The target is a bacterial HigA family addiction module antidote protein.

Target sequence: MLNPPHLGELIRESMDDVGWNVTETATRLGCERGTLSRLLNGKARISAKLALALEDIGWSTADHWMRLQASYELAQARRDRASAQRRAGAIHV

Starting minibinder sequence: SKLRKAEAVLAALKGSKARALALIEWVKQQIKELKEELKKGIDVGLPETEIVYFETLKAFTPDRVKRANRLIPQAEANVARVAANGGDDQ

In silico complex, binder last:
């Protein structure tokens, strides 16, 4: 029943803590502003390259970012599957 | 003034710490609730996957708390020093 935050929300929290906007954050990560913007808006996944860039600026470890993404995606897929099975009416309602 | 600026820095650090601590406590509560779901024996794998997510997230913020714990006493001392010096404004 939980809605885990998307990884982009976690990056926004870190940006707010240090007062960086999207442009400054992208510069410090060494990525394109558009690449970061899509991630922040939930339109993209974290790549291993970006996870390492986040680690380099001291925002957690690359291992943690990749684990967060994998577990986020799997939890969402399991939730969606459970909902579809309930709606298919093969059921015990 | 120097005092007002020093007080604003201290307040900002305390706010950041409070938000980080609130996130940690919220995550702990989510894990607790998911472990109760796991005890019900529902074999869908979802609580296990969400526990992995939240356990990983719990590791995310401790550096913010450690940084704030280090910096807040320094900011408090600076406020006290500026106040005691009678406003050394420049």
């Amino acid at each position: 029943m939980l809605n885990p935050p998307h990884l982009g929300e976690l990056i926004r929290e870190s940006m707010d803590d240090v007062g960086w906007n999207v442009t400054e954050t992208a510069t410090r990560l060494g990525c394109e502003r558009g690449t970061l913007s899509r991630l922040l808006n939930g339109k993209a996944r974290i790549s291993a390259k970006l996870a390492l860039a986040l680690e380099d600026i001291g925002w957690s470890t690359a291992d943690h970012w990749m684990r967060l993404q994998a577990s986020y995606e799997l939890a969402q897929a399991r939730r969606d599957r459970a909902s579809a099975q309930r709606r298919a009416g093969a059921i015990h309602v | 003034s120097k005092l007002r600026k020093a007080e604003a820095v201290l307040a900002a650090l305390k706010g950041s710490k409070a938000r980080a601590l609130a996130l940690i406590e919220w995550v702990k509560q989510q894990i607790k609730e998911l472990k109760e779901e796991l005890k019900k024996g529902i074999d869908v794998g979802l609580p296990e996957t969400e526990i992995v997510y939240f356990e990983t997230l719990k590791a995310f913020t401790p550096d913010r708390v450690k940084r704030a714990n280090r910096l807040i006493p320094q900011a408090e001392a600076n406020v006290a020093r500026v106040a005691a010096n009678g406003g050394d404004d420049q």

All structures and binding effects described here are computed predictions, not measurements.

Problem: Label the binder variant with p.Glu50Asp, p.Leu57Asp and p.Arg64Pro as a predicted gain, loss or neutral for binding.

Solution: A large predicted loss, so the parent sequence, meaning the best design so far, stays. In its second helix, Glu50 forms a salt bridge with target Arg79, Leu57 rests against target Pro5 and Leu10, and Arg64 grazes target Glu13 and Asp17. The variant cannot be placed reliably. A buried charge or a helix-breaking proline could be responsible, but the swaps are not separated.

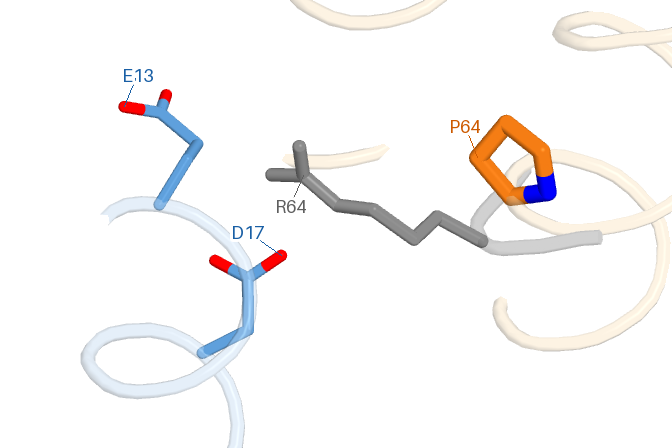
Binder p.Arg64Pro, overlaid on the parent's pose near target Glu13 and Asp17, with the old side chain gray, the new one orange and target residues blue. Throughout, dashed lines are the polar contacts of just the one model drawn; some don't hold up in repeat predictions, and the text doesn't count them.

Problem: Would you kindly say whether p.Glu50Gln is predicted to improve on the parent sequence?

Solution: No, they are roughly equal, and Glu50 stays. Its salt bridge to target Arg79 gives way to faint contact with target Ala75 and Arg79, suggesting that this charge pair contributes little.

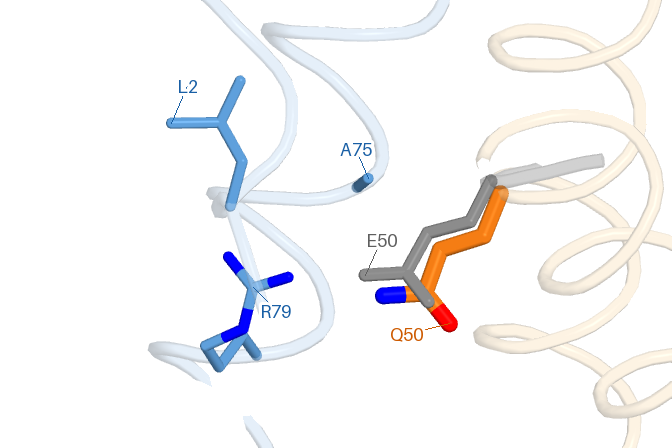
Binder p.Glu50Gln with target Leu2, Ala75 and Arg79.

Problem: Do p.Glu50Lys, p.Ala59Gln and p.Arg64His together weaken binding?

Solution: Yes, predicted binding falls sharply, and none is kept. In the parent sequence, Glu50 pairs with target Arg79, Ala59 brushes target His64, and Arg64 skims target Glu13 and Asp17. This design has no dependable pose. Lysine may repel target Arg79 and histidine may attract the acids less, though no single swap can be blamed.

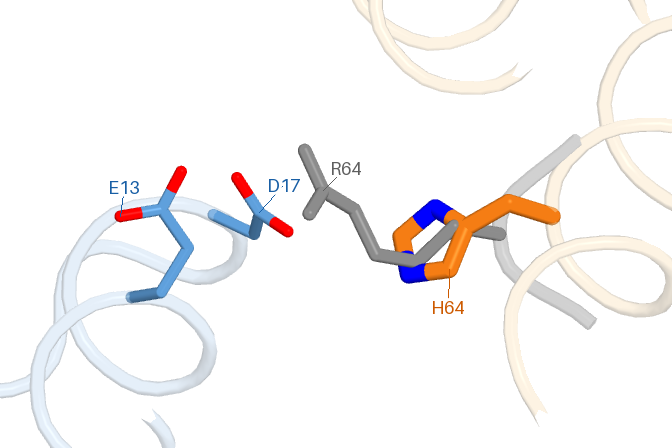
Binder p.Arg64His, overlaid on the parent's pose, with target Glu13 and Asp17.

Problem: Thinking about p.Thr49Leu for the binder. Worth it?

Solution: Probably not; binding is predicted to fall steeply. Thr49, in the second helix, lies against target Leu74 and Ala75 and hydrogen-bonds to target Arg78. Leucine is bulkier and has no hydroxyl, which may explain why no convincing complex emerges.

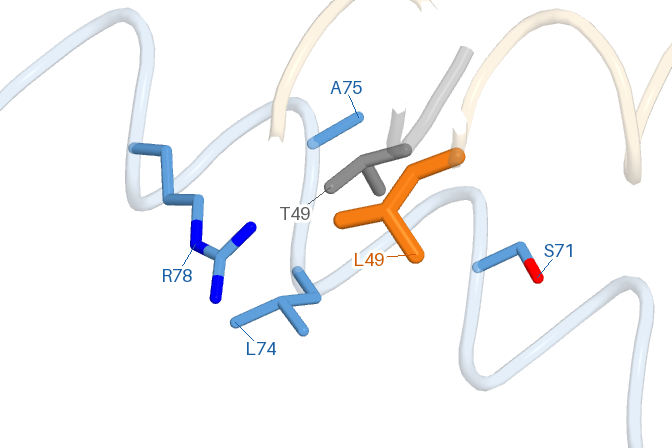
Binder p.Thr49Leu with target Ser71, Leu74, Ala75 and Arg78.

Problem: Is p.Val52Asn a gain, a loss or neutral for binding?

Solution: A predicted loss. Binder Val52 sits against target Ser71, while the asparagine design has no trustworthy placement. Asparagine may pay for shedding water without finding a partner, and it is a poor helix former.

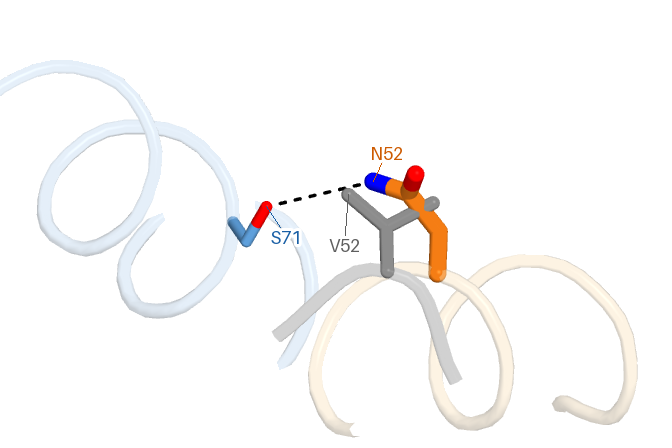
Binder p.Val52Asn beside target Ser71.

Problem: Could you tell me whether p.Arg64Leu is expected to be an improvement?

Solution: No, it is a predicted step backward. Binder Arg64 only just reaches target Glu13 and Asp17, yet with leucine the pose becomes uncertain. A positive charge near these acids plausibly helps even without close packing.

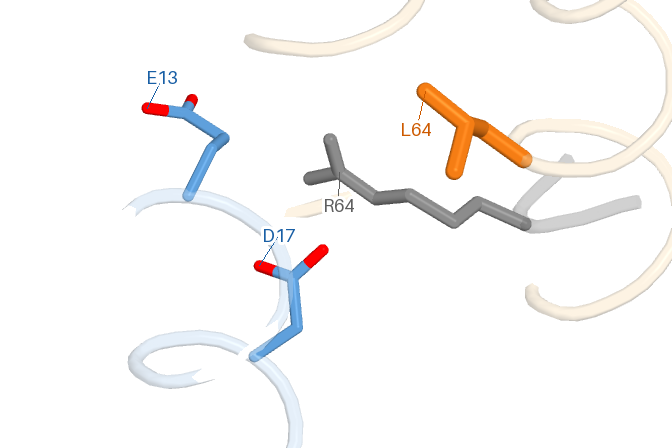
Binder p.Arg64Leu, overlaid on the parent's pose, with target Glu13 and Asp17.

Problem: Does p.Phe60Val weaken binding?

Solution: No, it strengthens predicted binding, and this design becomes the parent sequence. Phe60, in the second helix, contacts target Leu10, Ser60 and Trp65, whereas valine meets target Ser60 and His64. Binder Leu13 also comes to rest on target Asp17. The smaller side chain may let the binder settle more comfortably.

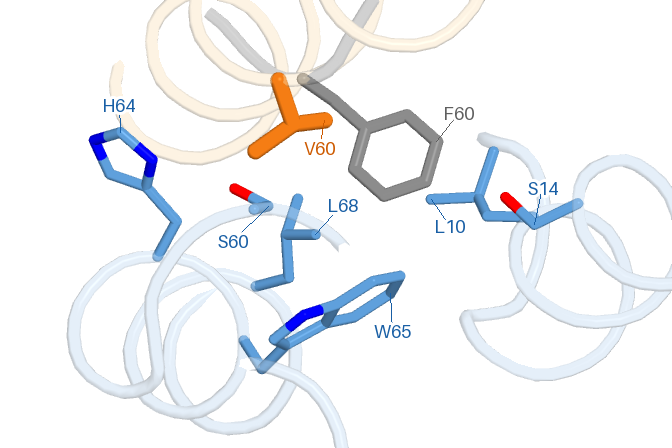
Binder p.Phe60Val with target Leu10, Ser60, His64 and Trp65.

Problem: Is p.Thr49Asn worth making?

Solution: Probably not; a large drop in binding is predicted. Binder Thr49 now fits against target Ser71, Leu74 and Ala75 while hydrogen-bonding to target Arg78, and the variant finds no reliable pose. Since both leucine and asparagine fare badly, the site seems to need threonine's combination of compact shape and hydroxyl.

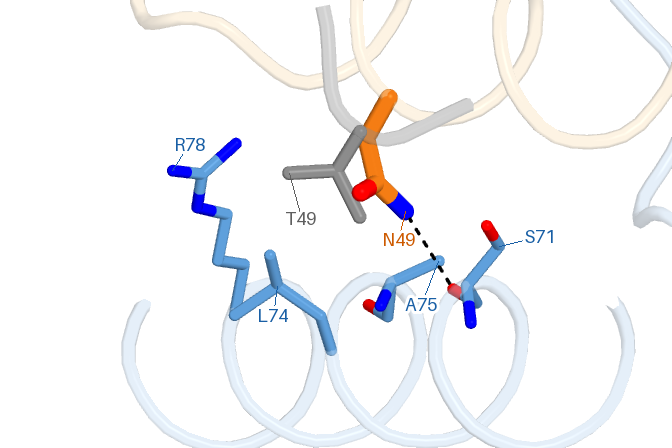
Binder p.Thr49Asn with target Ser71, Leu74, Ala75 and Arg78.

Problem: Label p.Trp26Ala as gain, loss or neutral with respect to binding.

Solution: A predicted gain, and it is carried forward. Trp26, in the first helix, grazes target Pro5; alanine lightly touches target Leu2 instead. Binder Gln30 gains a hydrogen bond to the backbone of that leucine, so removing the bulky ring may make room for the target's N-terminal loop.

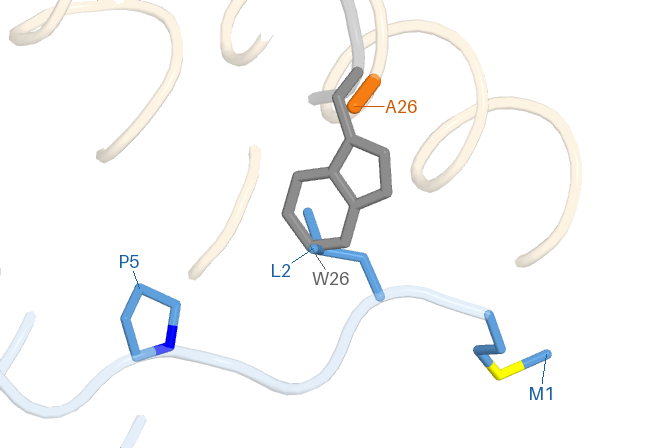
Binder p.Trp26Ala with target Met1, Leu2 and Pro5.

Problem: Would you let me know whether p.Leu46Lys improves on the parent sequence?

Solution: No, the prediction is a step backward. Leu46, in the second helix, leans on target Ala75 and Arg78, while lysine holds no lasting contact. Lost nonpolar packing and repulsion from the target's nearby arginines are both plausible causes.

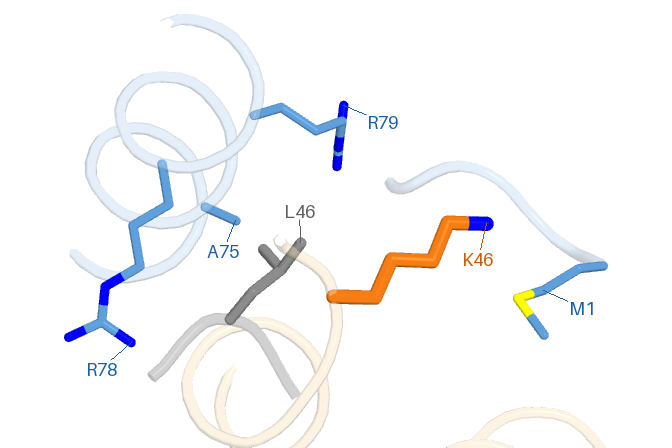
Binder p.Leu46Lys with target Met1, Ala75, Arg78 and Arg79.

Problem: Does p.Arg19Glu weaken binding?

Solution: Yes, it is predicted to. Arg19, in the first helix, forms a salt bridge with target Glu13, and glutamate makes no stable contact. Binder Ala26 gains packing against target Leu2, apparently too little to offset placing an acid near an acidic patch.

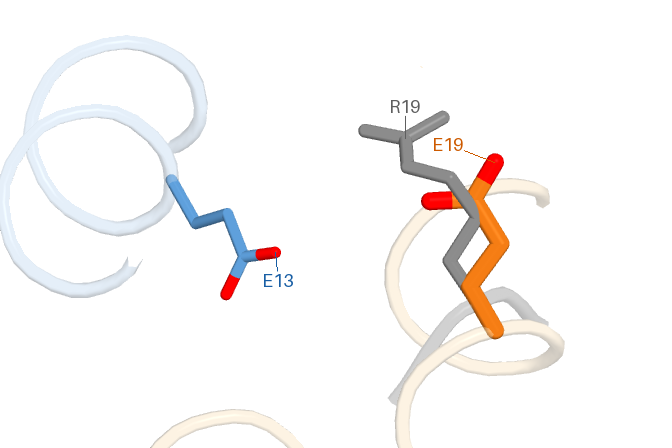
Binder p.Arg19Glu with target Glu13.

Problem: Considering p.Leu46Phe for the binder. Worth it?

Solution: Probably not; binding is expected to fall. Packing shifts from target Ala75 and Arg78 to Arg78 and Arg79, and binder Arg67 gains contact with target Asp17. The contacts do not clearly explain the loss, although both replacements of binder Leu46 give up target Ala75.

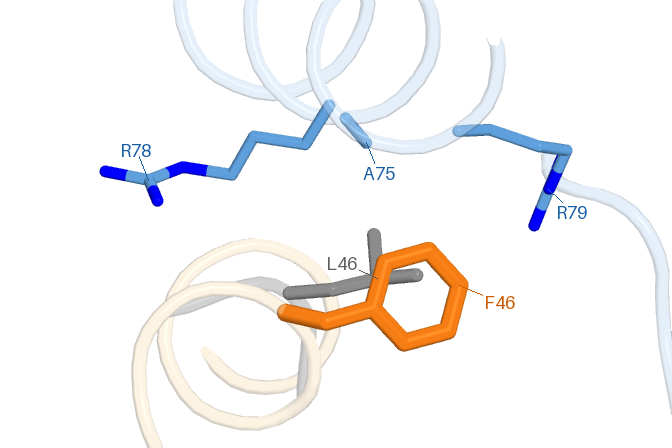
Binder p.Leu46Phe with target Ala75, Arg78 and Arg79.

Problem: Gain, loss or neutral: which describes p.Ala68Leu?

Solution: A predicted gain, giving a new parent sequence. Ala68, in the second helix, has no steady partner, but leucine reaches target Asp17. Binder Arg64 gains a salt bridge to that aspartate, while binder Arg67 loses its own and settles against target Trp59. The bridge from binder Arg19 to target Glu13 also goes. The benefit may come from the longer side chain, the rearrangement or both.

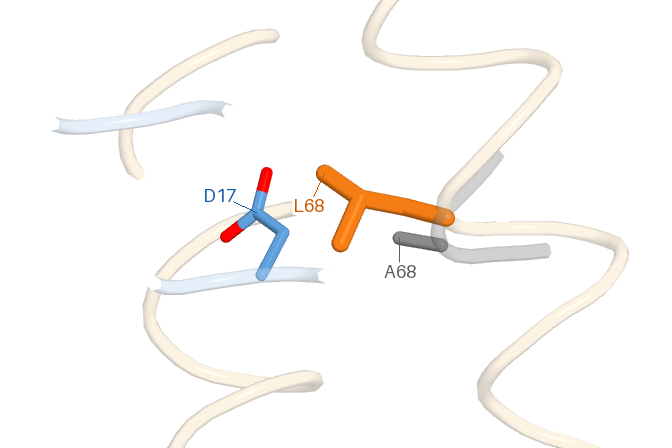
Binder p.Ala68Leu beside target Asp17.

Problem: Would you kindly say whether p.Val9Tyr with p.Val60Ile is an improvement?

Solution: Yes, a predicted improvement, and both are kept. In the first helix, Val9 makes no regular contact, whereas tyrosine hydrogen-bonds to the backbone of target Asp17. Binder Ile60 retains valine's contacts with target Ser60 and His64 and adds target Trp65 and Leu68. Either the new bond or the fuller nonpolar packing could account for the gain.

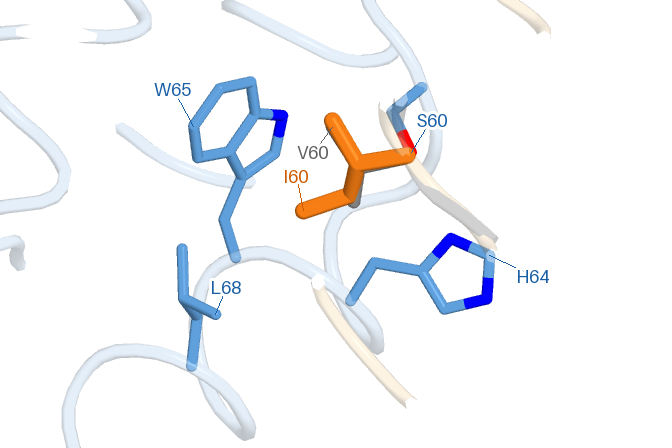
Binder p.Val60Ile with target Ser60, His64, Trp65 and Leu68.

Problem: Do p.Pro47Leu, p.Pro62Gln and p.Leu68Ile weaken binding?

Solution: No, modelled binding strengthens, and all three enter the parent sequence. Binder positions 47 and 62 have no steady target contact before or after, and Ile68 touches target Asp17 as leucine does. Binder Asp63 now packs against and hydrogen-bonds to target Ser60, which binder Ile60 releases, and binder Phe54 leaves target Pro4. Replacing the prolines may steady the second helix, but that effect is not isolated.

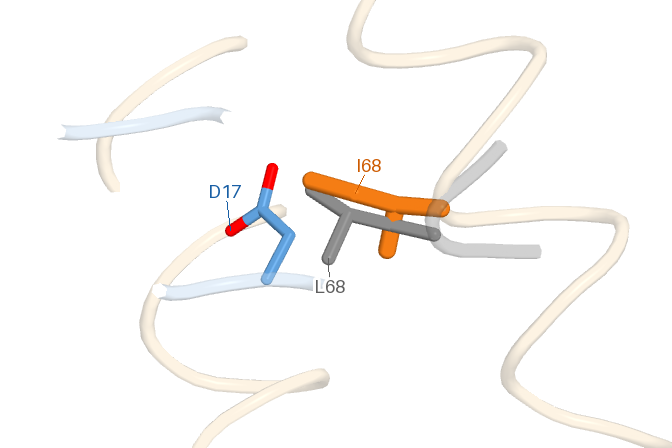
Binder p.Leu68Ile beside target Asp17.

Problem: Thinking about p.Val27Ala, p.Gln30Met and p.Val52Glu. Worth it?

Solution: Not for binding; no real change is expected, so the parent sequence stays. Ala27 loses valine's faint touch on target Leu2. Met30 still packs against target Met1 and Leu2 but lacks glutamine's hydrogen bond. Binder Val52 contacts target Arg67 and Ser71; glutamate keeps the serine contact and forms a salt bridge with the arginine. The gains and losses may cancel.

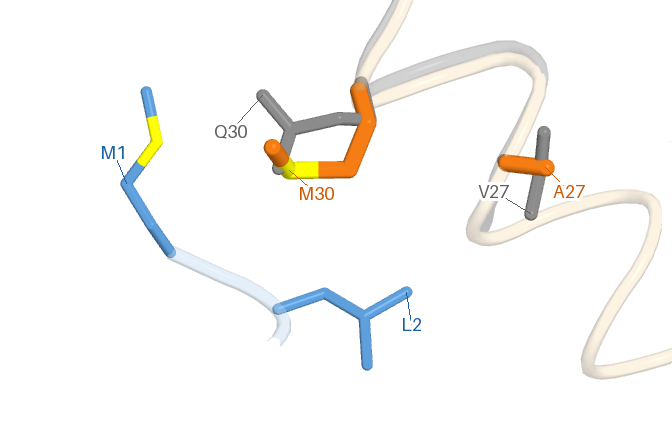
Binder p.Gln30Met and p.Val27Ala with target Met1 and Leu2.

Problem: Label p.Ile60Thr as gain, loss or neutral.

Solution: Neutral in the prediction, and Ile60 stays. Threonine keeps the contacts with target Trp65 and Leu68 but drops His64. Binder Tyr53 and Phe54 gain packing on target Pro5 and Pro4, respectively, while binder Val52 loses target Arg67 and binder Ala59 loses target His64. Like valine and isoleucine, threonine branches at its beta carbon, so shape may matter more than polarity here.

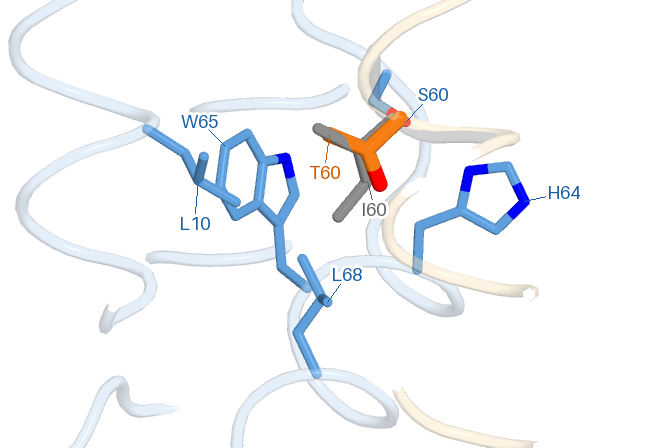
Binder p.Ile60Thr with target Leu10, Ser60, His64, Trp65 and Leu68.

Problem: Could you tell me whether p.Leu23Phe, p.Phe54Tyr and p.Ile68Leu improve on the parent sequence?

Solution: No, predicted binding is roughly equal, and they are not adopted. Binder Leu23 merely brushes target Leu2, while phenylalanine lies against target Leu2 and Pro5. Binder Phe54 contacts target Met1 and Leu2; tyrosine keeps only Leu2, adding a hydrogen bond to its backbone. Binder Val27 also packs against that leucine, and binder position 68 meets target Asp17 either way. The contacts do not explain why no gain follows.

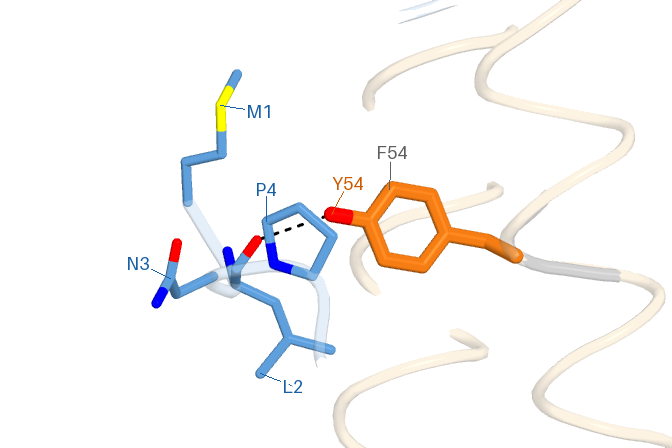
Binder p.Phe54Tyr with target Met1, Leu2, Asn3 and Pro4.

The best design overall carries p.Val9Tyr, p.Trp26Ala, p.Pro47Leu, p.Phe60Ile, p.Pro62Gln and p.Ala68Ile. Its interface is confidently modelled, and it is predicted to bind far better than the start.

Final sequence: SKLRKAEAYLAALKGSKARALALIEAVKQQIKELKEELKKGIDVGLLETEIVYFETLKAITQDRVKRINRLIPQAEANVARVAANGGDDQ

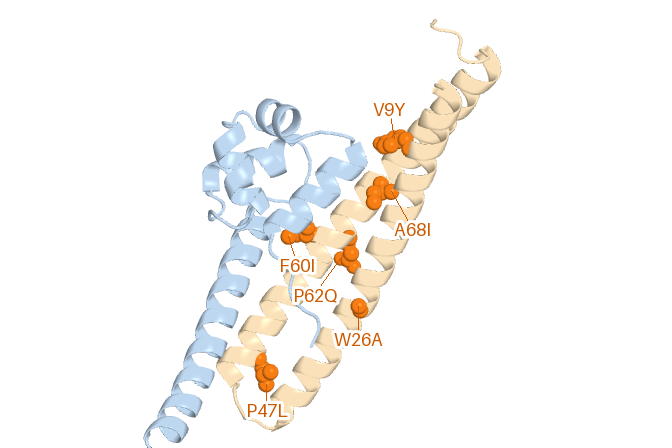
The whole final complex, with the target pale blue, the binder pale orange and side chains that differ from the start as orange spheres.

The predictions favor a binder whose second helix carries the interface. Against the target helix spanning His64 to Arg79, they prefer binder Leu46, Thr49 with its hydrogen bond to target Arg78, and a compact, beta-branched residue at 60. Valine suits binder position 52, with glutamate tolerated alongside other swaps, and position 50 accepts glutamate or glutamine. Binder Tyr53, Thr56 and Leu57 supply central packing, though none is varied alone.

Around target Glu13 and Asp17, the favored designs keep binder Arg19 and Arg64 and place leucine or isoleucine at 68. Near the target's N-terminus, they have a small residue at binder position 26. Binder Tyr9 and the removal of the prolines at 47 and 62 are supported only in combination with other swaps.

The predictions argue against lysine or phenylalanine at binder position 46, leucine or asparagine at 49, asparagine at 52, bulky rings at 26 and 60, and removing or reversing the positive charges at 19 and 64.